# Nanobody variants against ribosomal protein uL18

The target was the bacterial large ribosomal subunit protein uL18.

Target sequence: MNTKNLLNKKRISRKKRTRAKISGSSERPRLSIFRSTRFLYAQLIDDTRHKTLASATTRSLNVEEKKKKKTEQAKILGVVIAKKAVELGIKKIIIDRGSYRYHGRVKALTEGVRSEGLSI

Starting nanobody, numbered sequentially along the chain: QVQLQESGGGLVQPGGSLRLSCAASGFTDGALDESWVRQAPGKGLEVVSDIDREDGRPYYADSVRGRFTISRDNAKNTLYLQMNSLKPEDTAVYYCAKWGEDEDGLFHYYRGPGTQVTVSS

Predicted complex (target, then binder):
């Protein structure tokens, strides 16, 4: 095994581990999480139908919520998207953080999702 | 069909400059944020800059503030990233990304295939 093949295997293995649960369905959709410099965006995706079932963003929070720390805004977002999931009858989701490094905002969003009773 | 295509990457010496472009087509969504996101070898994704489509204001990660400039040409539907004073740590695949809101209020994320920027010391 040469050096390039070893490096590629390490990259592929890390991506495989990160994405082990990235395929969603209507009963267990994929929660896709993305960032801009100021906001988080979340989508619930049914990959079997290539359809977004619900979405939310911290950009849409009211003025008082936007004054809060970014981690608190992320937790609120987790609550918002989880409530939309519950309204659709969804009980279990797969979180897809992509290749983003784990940060307090993604963790806080996940905590918000769990606080609404969704199984991950 | 929505397509994003980055260009302008390449090999450059430290202290050099590059200008990235992102051509966009097929968008019918209301635009929210347009961003440049990079991934260094073996690292996670980092949002380096975005532009707010409502008021046109640019925003920058601390790692690039003062060195990179984001801009758009609305007539060409093209997003740019001017990168000055490049450092080896800026070496990454650079992606343009766009969030749009459709008529039903759903947000959609789009990202191009990326362009390689290499800053050799």
């Amino acid at each position: 095994m040469n050096t390039k093949n070893l490096l590629n295997k390490k990259r592929i293995s890390r991506k495989k581990r990160t994405r082990a649960k990235i395929s969603g369905s209507s009963e267990r959709p994929r929660l896709s999480i993305f960032r801009s410099t100021r906001f988080l965006y979340a989508q619930l995706i049914d990959d079997t139908r290539h359809k977004t079932l619900a979405s939310a963003t911290t950009r849409s929070l009211n003025v008082e919520e936007k004054k809060k720390k970014k981690t608190e805004q992320a937790k609120i977002l987790g609550v918002v998207i989880a409530k939309k999931a519950v309204e659709l009858g969804i009980k279990k989701i797969i979180i897809d953080r992509g290749s983003y490094r784990y940060h307090g905002r993604v963790k806080a969003l996940t905590e918000g999702v769990r606080s609404e009773g969704l199984s991950i | 069909q929505v397509q994003l295509q980055e260009s302008g990457g390449g090999l450059v010496q430290p202290g050099g400059s590059l200008r990235l472009s992102c051509a966009a087509s097929g968008f019918t969504d209301g635009a929210l944020d347009e961003s440049w996101v990079r991934q260094a070898p073996g690292k996670g994704l980092e949002v380096v800059s975005d532009i707010d489509r409502e008021d046109g204001r640019p925003y920058y990660a601390d790692s690039v503030r003062g060195r990179f400039t984001i801009s758009r040409d609305n007539a060409k539907n093209t997003l740019y990233l001017q990168m000055n004073s490049l450092k080896p740590e800026d070496t990454a695949v650079y992606y343009c990304a766009k969030w749009g809101e459709d008529e039903d209020g759903l947000f959609h994320y789009y990202r191009g295939p990326g362009t390689q920027v290499t800053v050799s010391s």

All structures and effects on binding were predicted by computation, and none was measured.

## CDR1 and the CDR3 loop

The first step, D33W in CDR1, ranked lower than the starting design. The aspartate had formed a salt bridge with target R59 and had both packed against and hydrogen-bonded to target Y41. Tryptophan cannot supply the negative charge, which may be why the variant could not be placed on the target with confidence.

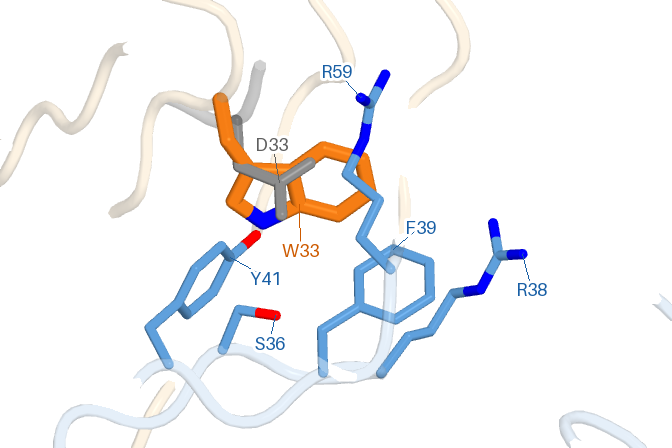
D33W beside target S36, R38, F39, Y41 and R59, with the old side chain in gray, the new one in orange and target residues in blue. These views use one predicted model apiece and draw its polar contacts as dashes; the discussion ignores those that don't recur across predictions.

Predicted binding was far weaker with L106Y in CDR3. The leucine had rested on A54, in a strand of the target, whereas the tyrosine variant had no reliable binding mode. A larger ring with a polar tip probably fitted this small nonpolar patch poorly.

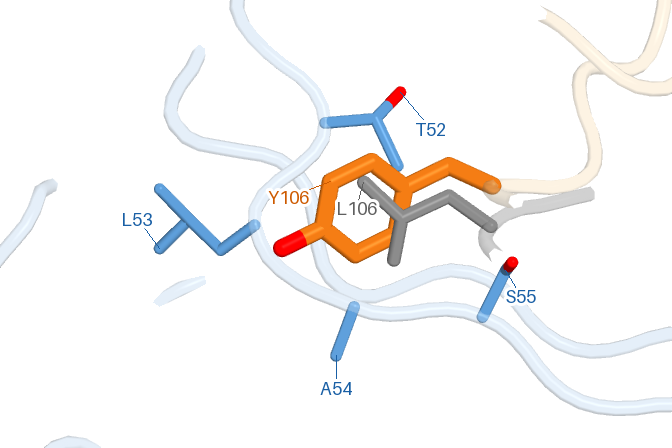
L106Y with target T52, L53, A54 and S55.

The neighboring mutation G105T was predicted to be damaging. Glycine had only grazed target S55, and the variant gave no dependable complex, so the contacts explained little. The loop may have needed a backbone conformation that a β-branched residue adopts less readily.

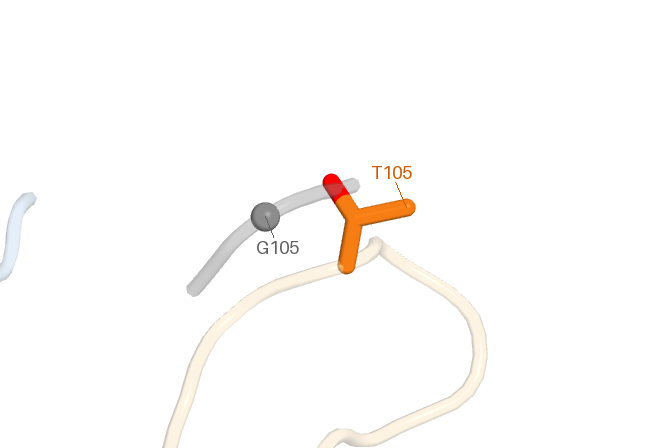
G105T laid onto the earlier design's pose, with no target residue close enough to draw.

H108Y, also in CDR3, made a poorer predicted binder. The histidine had made only marginal contact with target Q43 and T52, and with tyrosine the nanobody's placement became uncertain. Such light contacts offered no clear reason for the decline.

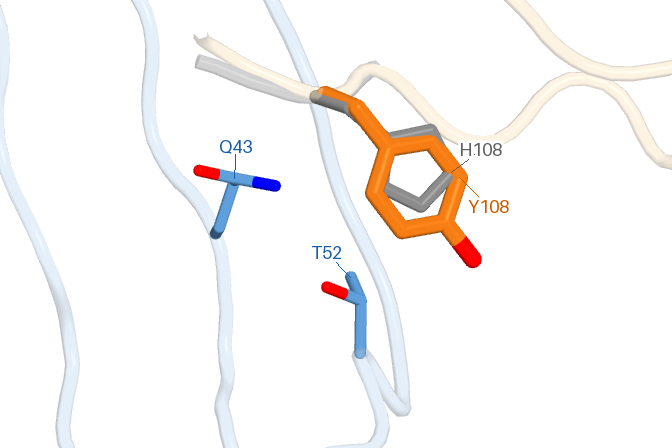
H108Y with target Q43 and T52.

## CDR2 against the target loop and R59

In CDR2, D50Y reduced predicted binding. The aspartate had lain against target loop residues S36 and T37, hydrogen-bonding to both the backbone and the side chain of T37. A bulky tyrosine presumably could not reproduce that close polar fit, and no convincing pose emerged.

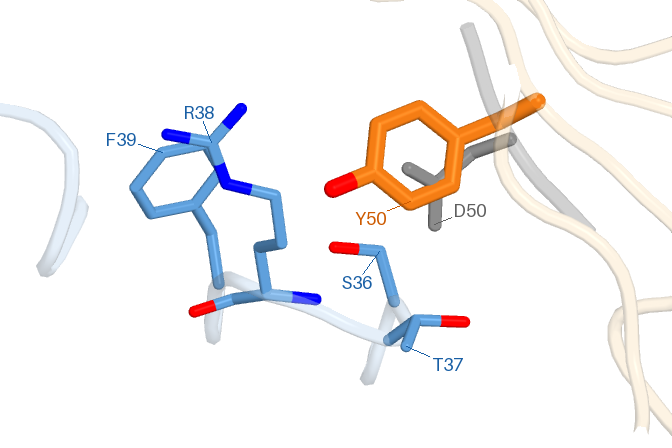
D50Y with target S36, T37, R38 and F39.

E54W ranked lower than the running best. It removed a salt bridge to R59, on a target helix, and left the binding geometry unresolved. Although tryptophan can stack on arginine, a complementary charge appeared to serve better here.

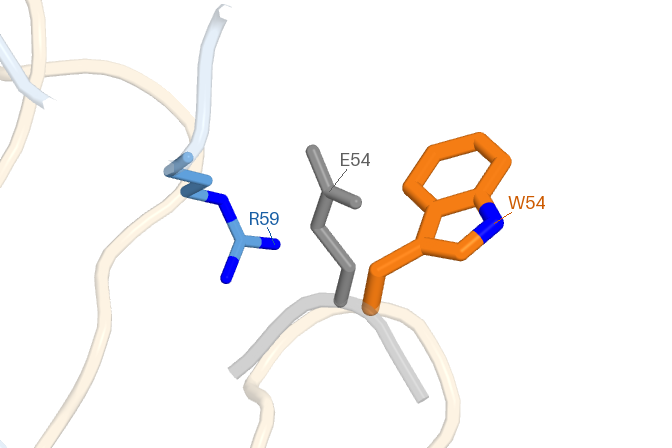
E54W with target R59.

With Y59D, predicted binding was weaker. The nanobody's Y59 had packed along target R38 and hydrogen-bonded to it, while the variant had no trustworthy pose. Aspartate could in principle pair with arginine, but it probably lacked the reach and surface of the ring. The starting design remained the running best.

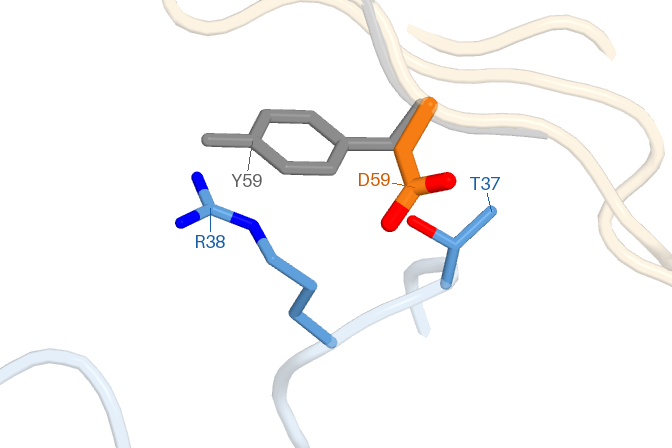
Y59D laid onto the earlier design's pose, with target T37 and R38.

## CDR3 and CDR1 around the target strands

W99V in CDR3 improved predicted binding and became the running best. Valine packed against target F34 and Y41, as tryptophan had. Elsewhere, nanobody L32 gained a backbone hydrogen bond to target R59, E54 packed against that arginine, and D55 formed a salt bridge with target R38. The smaller side chain may have let the other loops settle closer while preserving the hydrophobic contact.

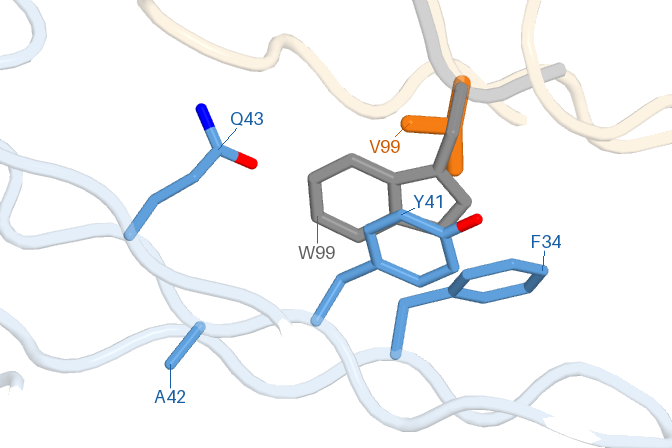
W99V with target F34, Y41, A42 and Q43.

On this background, F107W in CDR3 gave a poorer predicted binder. Phenylalanine had lain across target S55, A56 and T57, with backbone hydrogen bonds to Q43 and S55. The variant took a different pose, in which tryptophan contacted target Y41, Q43 and S55 and kept only the bond to Q43. The indole was perhaps too large for the original arrangement.

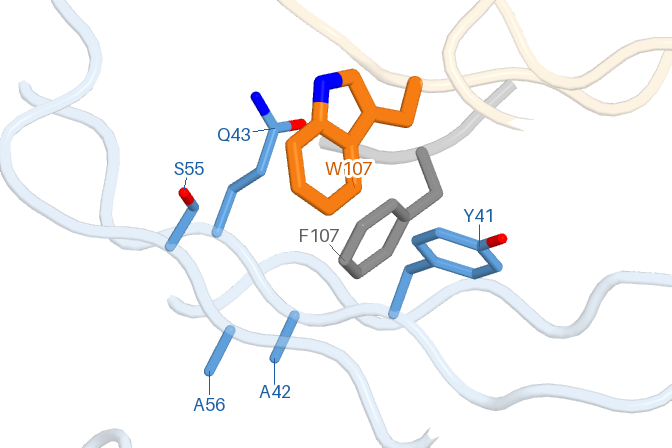
F107W with target Y41, A42, Q43, S55 and A56, the old binder laid onto the new pose.

L32Y in CDR1 left predicted binding essentially unchanged and was not retained. Leucine's packing and backbone hydrogen bond with target R59 disappeared, and tyrosine found no lasting partner. Packing against target Y41 passed from nanobody D33 to F107, while nanobody R53 came close to the like-charged target R59. The leucine's contacts therefore seemed dispensable.

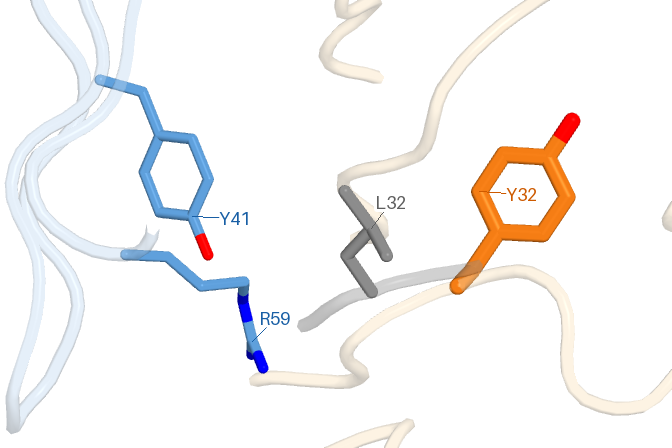
L32Y with target Y41 and R59.

F107I ranked higher and was carried forward with W99V. Isoleucine kept the packing on target S55 and T57 and the backbone hydrogen bond to S55. It gave up target A56 and the bond to Q43 but reached Y41, and nanobody V37 gained contact with target F34. A compact, branched hydrophobic residue apparently suited this strand surface better than either aromatic one.

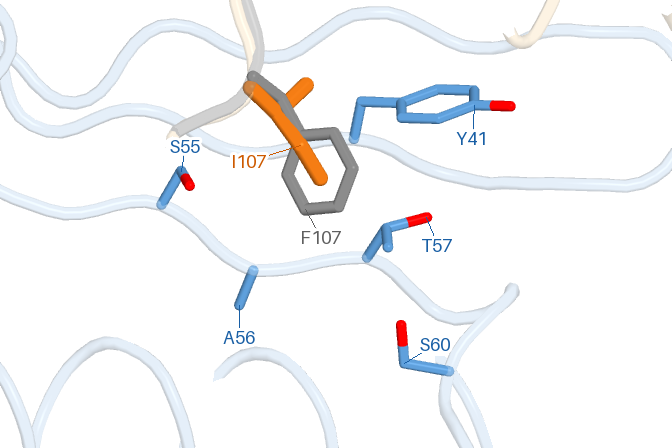
F107I with target Y41, S55, A56, T57 and S60.

The next step, I107S, was predicted to be severely damaging. Isoleucine had covered target Y41, S55 and T57, whereas the serine variant could not be positioned reliably. Because serine offers the same backbone groups, the likely cause was the loss of nonpolar side-chain surface.

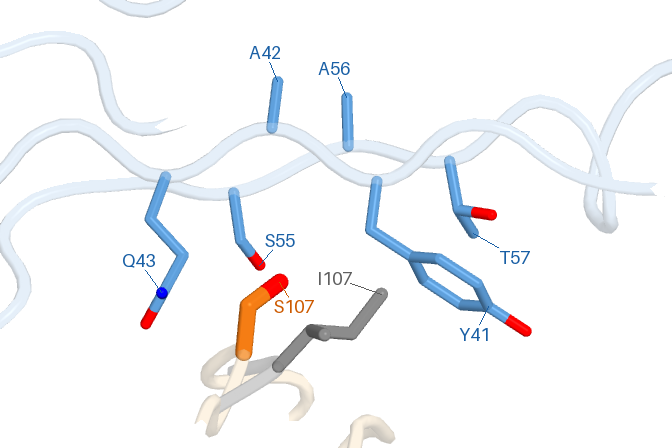
I107S laid onto the earlier design's pose, with target Y41, A42, Q43, S55, A56 and T57.

## Around the target's F34–T37 segment

S35M, at the end of CDR1, produced a better predicted binder and joined the running best. Serine had scarcely reached target F34 and S36, while methionine packed against S36. Nanobody V47 picked up contact with target R35, although D33 lost its packing on target Y41, as did V37 and A97 on target F34. The longer, flexible side chain may have filled space beside the target loop well enough to outweigh those losses.

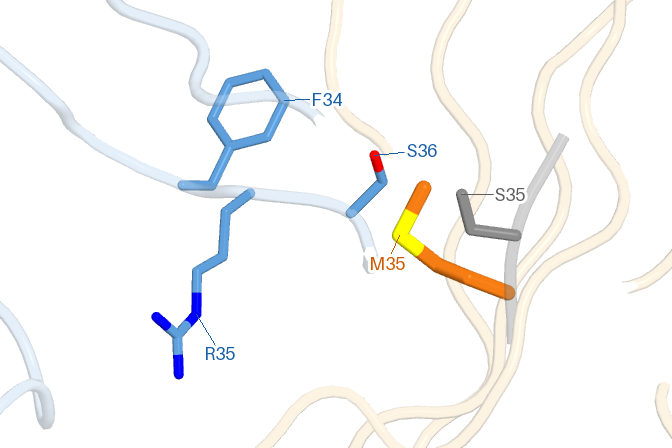
S35M with target F34, R35 and S36.

V99I in CDR3 was predicted to be tolerated, ranking about level with the running best, so valine stayed. Both residues packed against target F34 and Y41. Nanobody L106 gained contact with target T52, I107 reached target F34, and Y109 hydrogen-bonded to target Y100, but these additions brought no evident advantage.

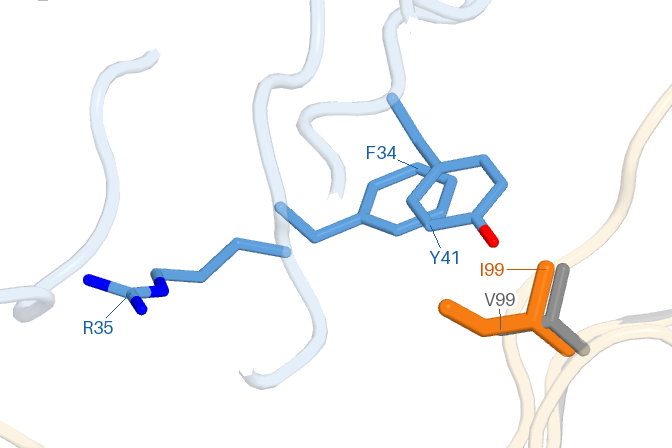
V99I with target F34, R35 and Y41.

Predicted binding was greatly reduced by D50I in CDR2. The aspartate's packing on target S36 and T37 and its hydrogen bonds to T37 were lost, and the nanobody adopted another pose, with isoleucine against target L6. Together with D50Y, this suggested that the target loop favored a short hydrogen-bond acceptor at this position.

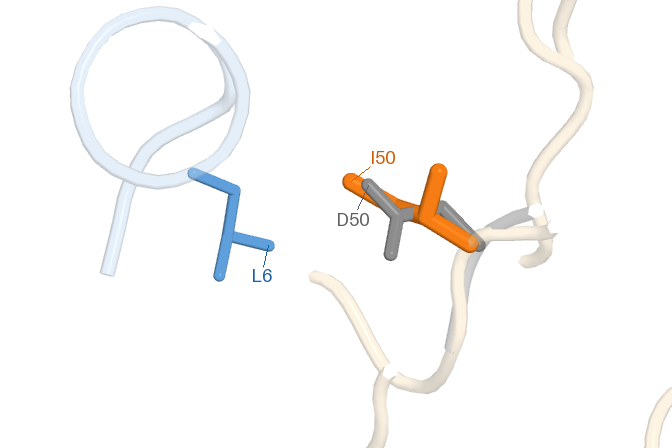
D50I with target L6, the old binder laid onto the new pose.

G100V in CDR3 gave stronger predicted binding and was kept. Neither glycine nor valine made a persistent contact with the target, so contacts did not explain the gain. One possibility is that valine restricted the loop to a favorable shape.

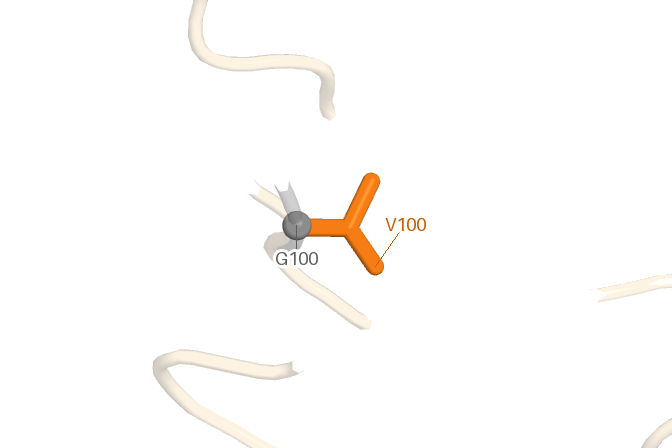
G100V, with no target residue close enough to draw.

## The interface as a whole

The best design overall was S35M/W99V/G100V/F107I, which ranked far higher than the start and had a confidently predicted interface.

Its sequence: QVQLQESGGGLVQPGGSLRLSCAASGFTDGALDEMWVRQAPGKGLEVVSDIDREDGRPYYADSVRGRFTISRDNAKNTLYLQMNSLKPEDTAVYYCAKVVEDEDGLIHYYRGPGTQVTVSS

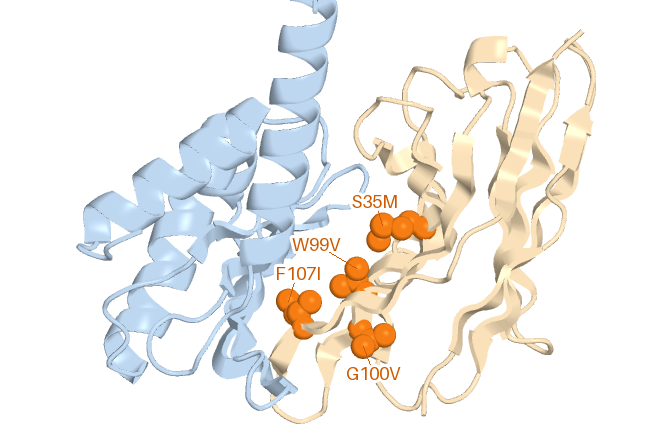
The whole final complex, with the target in pale blue, the nanobody in pale orange and the side chains of S35M/W99V/G100V/F107I as orange spheres.

On the target's strands, the predictions favored aliphatic side chains of moderate size: valine or isoleucine at nanobody position 99 against F34 and Y41, leucine at 106 against A54, and isoleucine at 107 against Y41, S55 and T57. They also favored methionine at 35 beside target S36 and, without direct contact, valine at 100. Framework L45 contacted target S99 and Y100, and V47 contacted target R35 to T37, though neither was varied.

Around target T37, R38 and R59, the predictions favored polar and acidic partners: nanobody D50 for hydrogen bonds to T37, Y59 along R38, and D33 and E54 for salt bridges to R59, with the untested D52 and D55 adding further charge pairs. They disfavored replacing D33, D50 or E54 with aromatic or hydrophobic residues, shortening Y59 to aspartate, and placing tryptophan at 99 or 107, serine at 107, threonine at 105, or tyrosine at 106 or 108.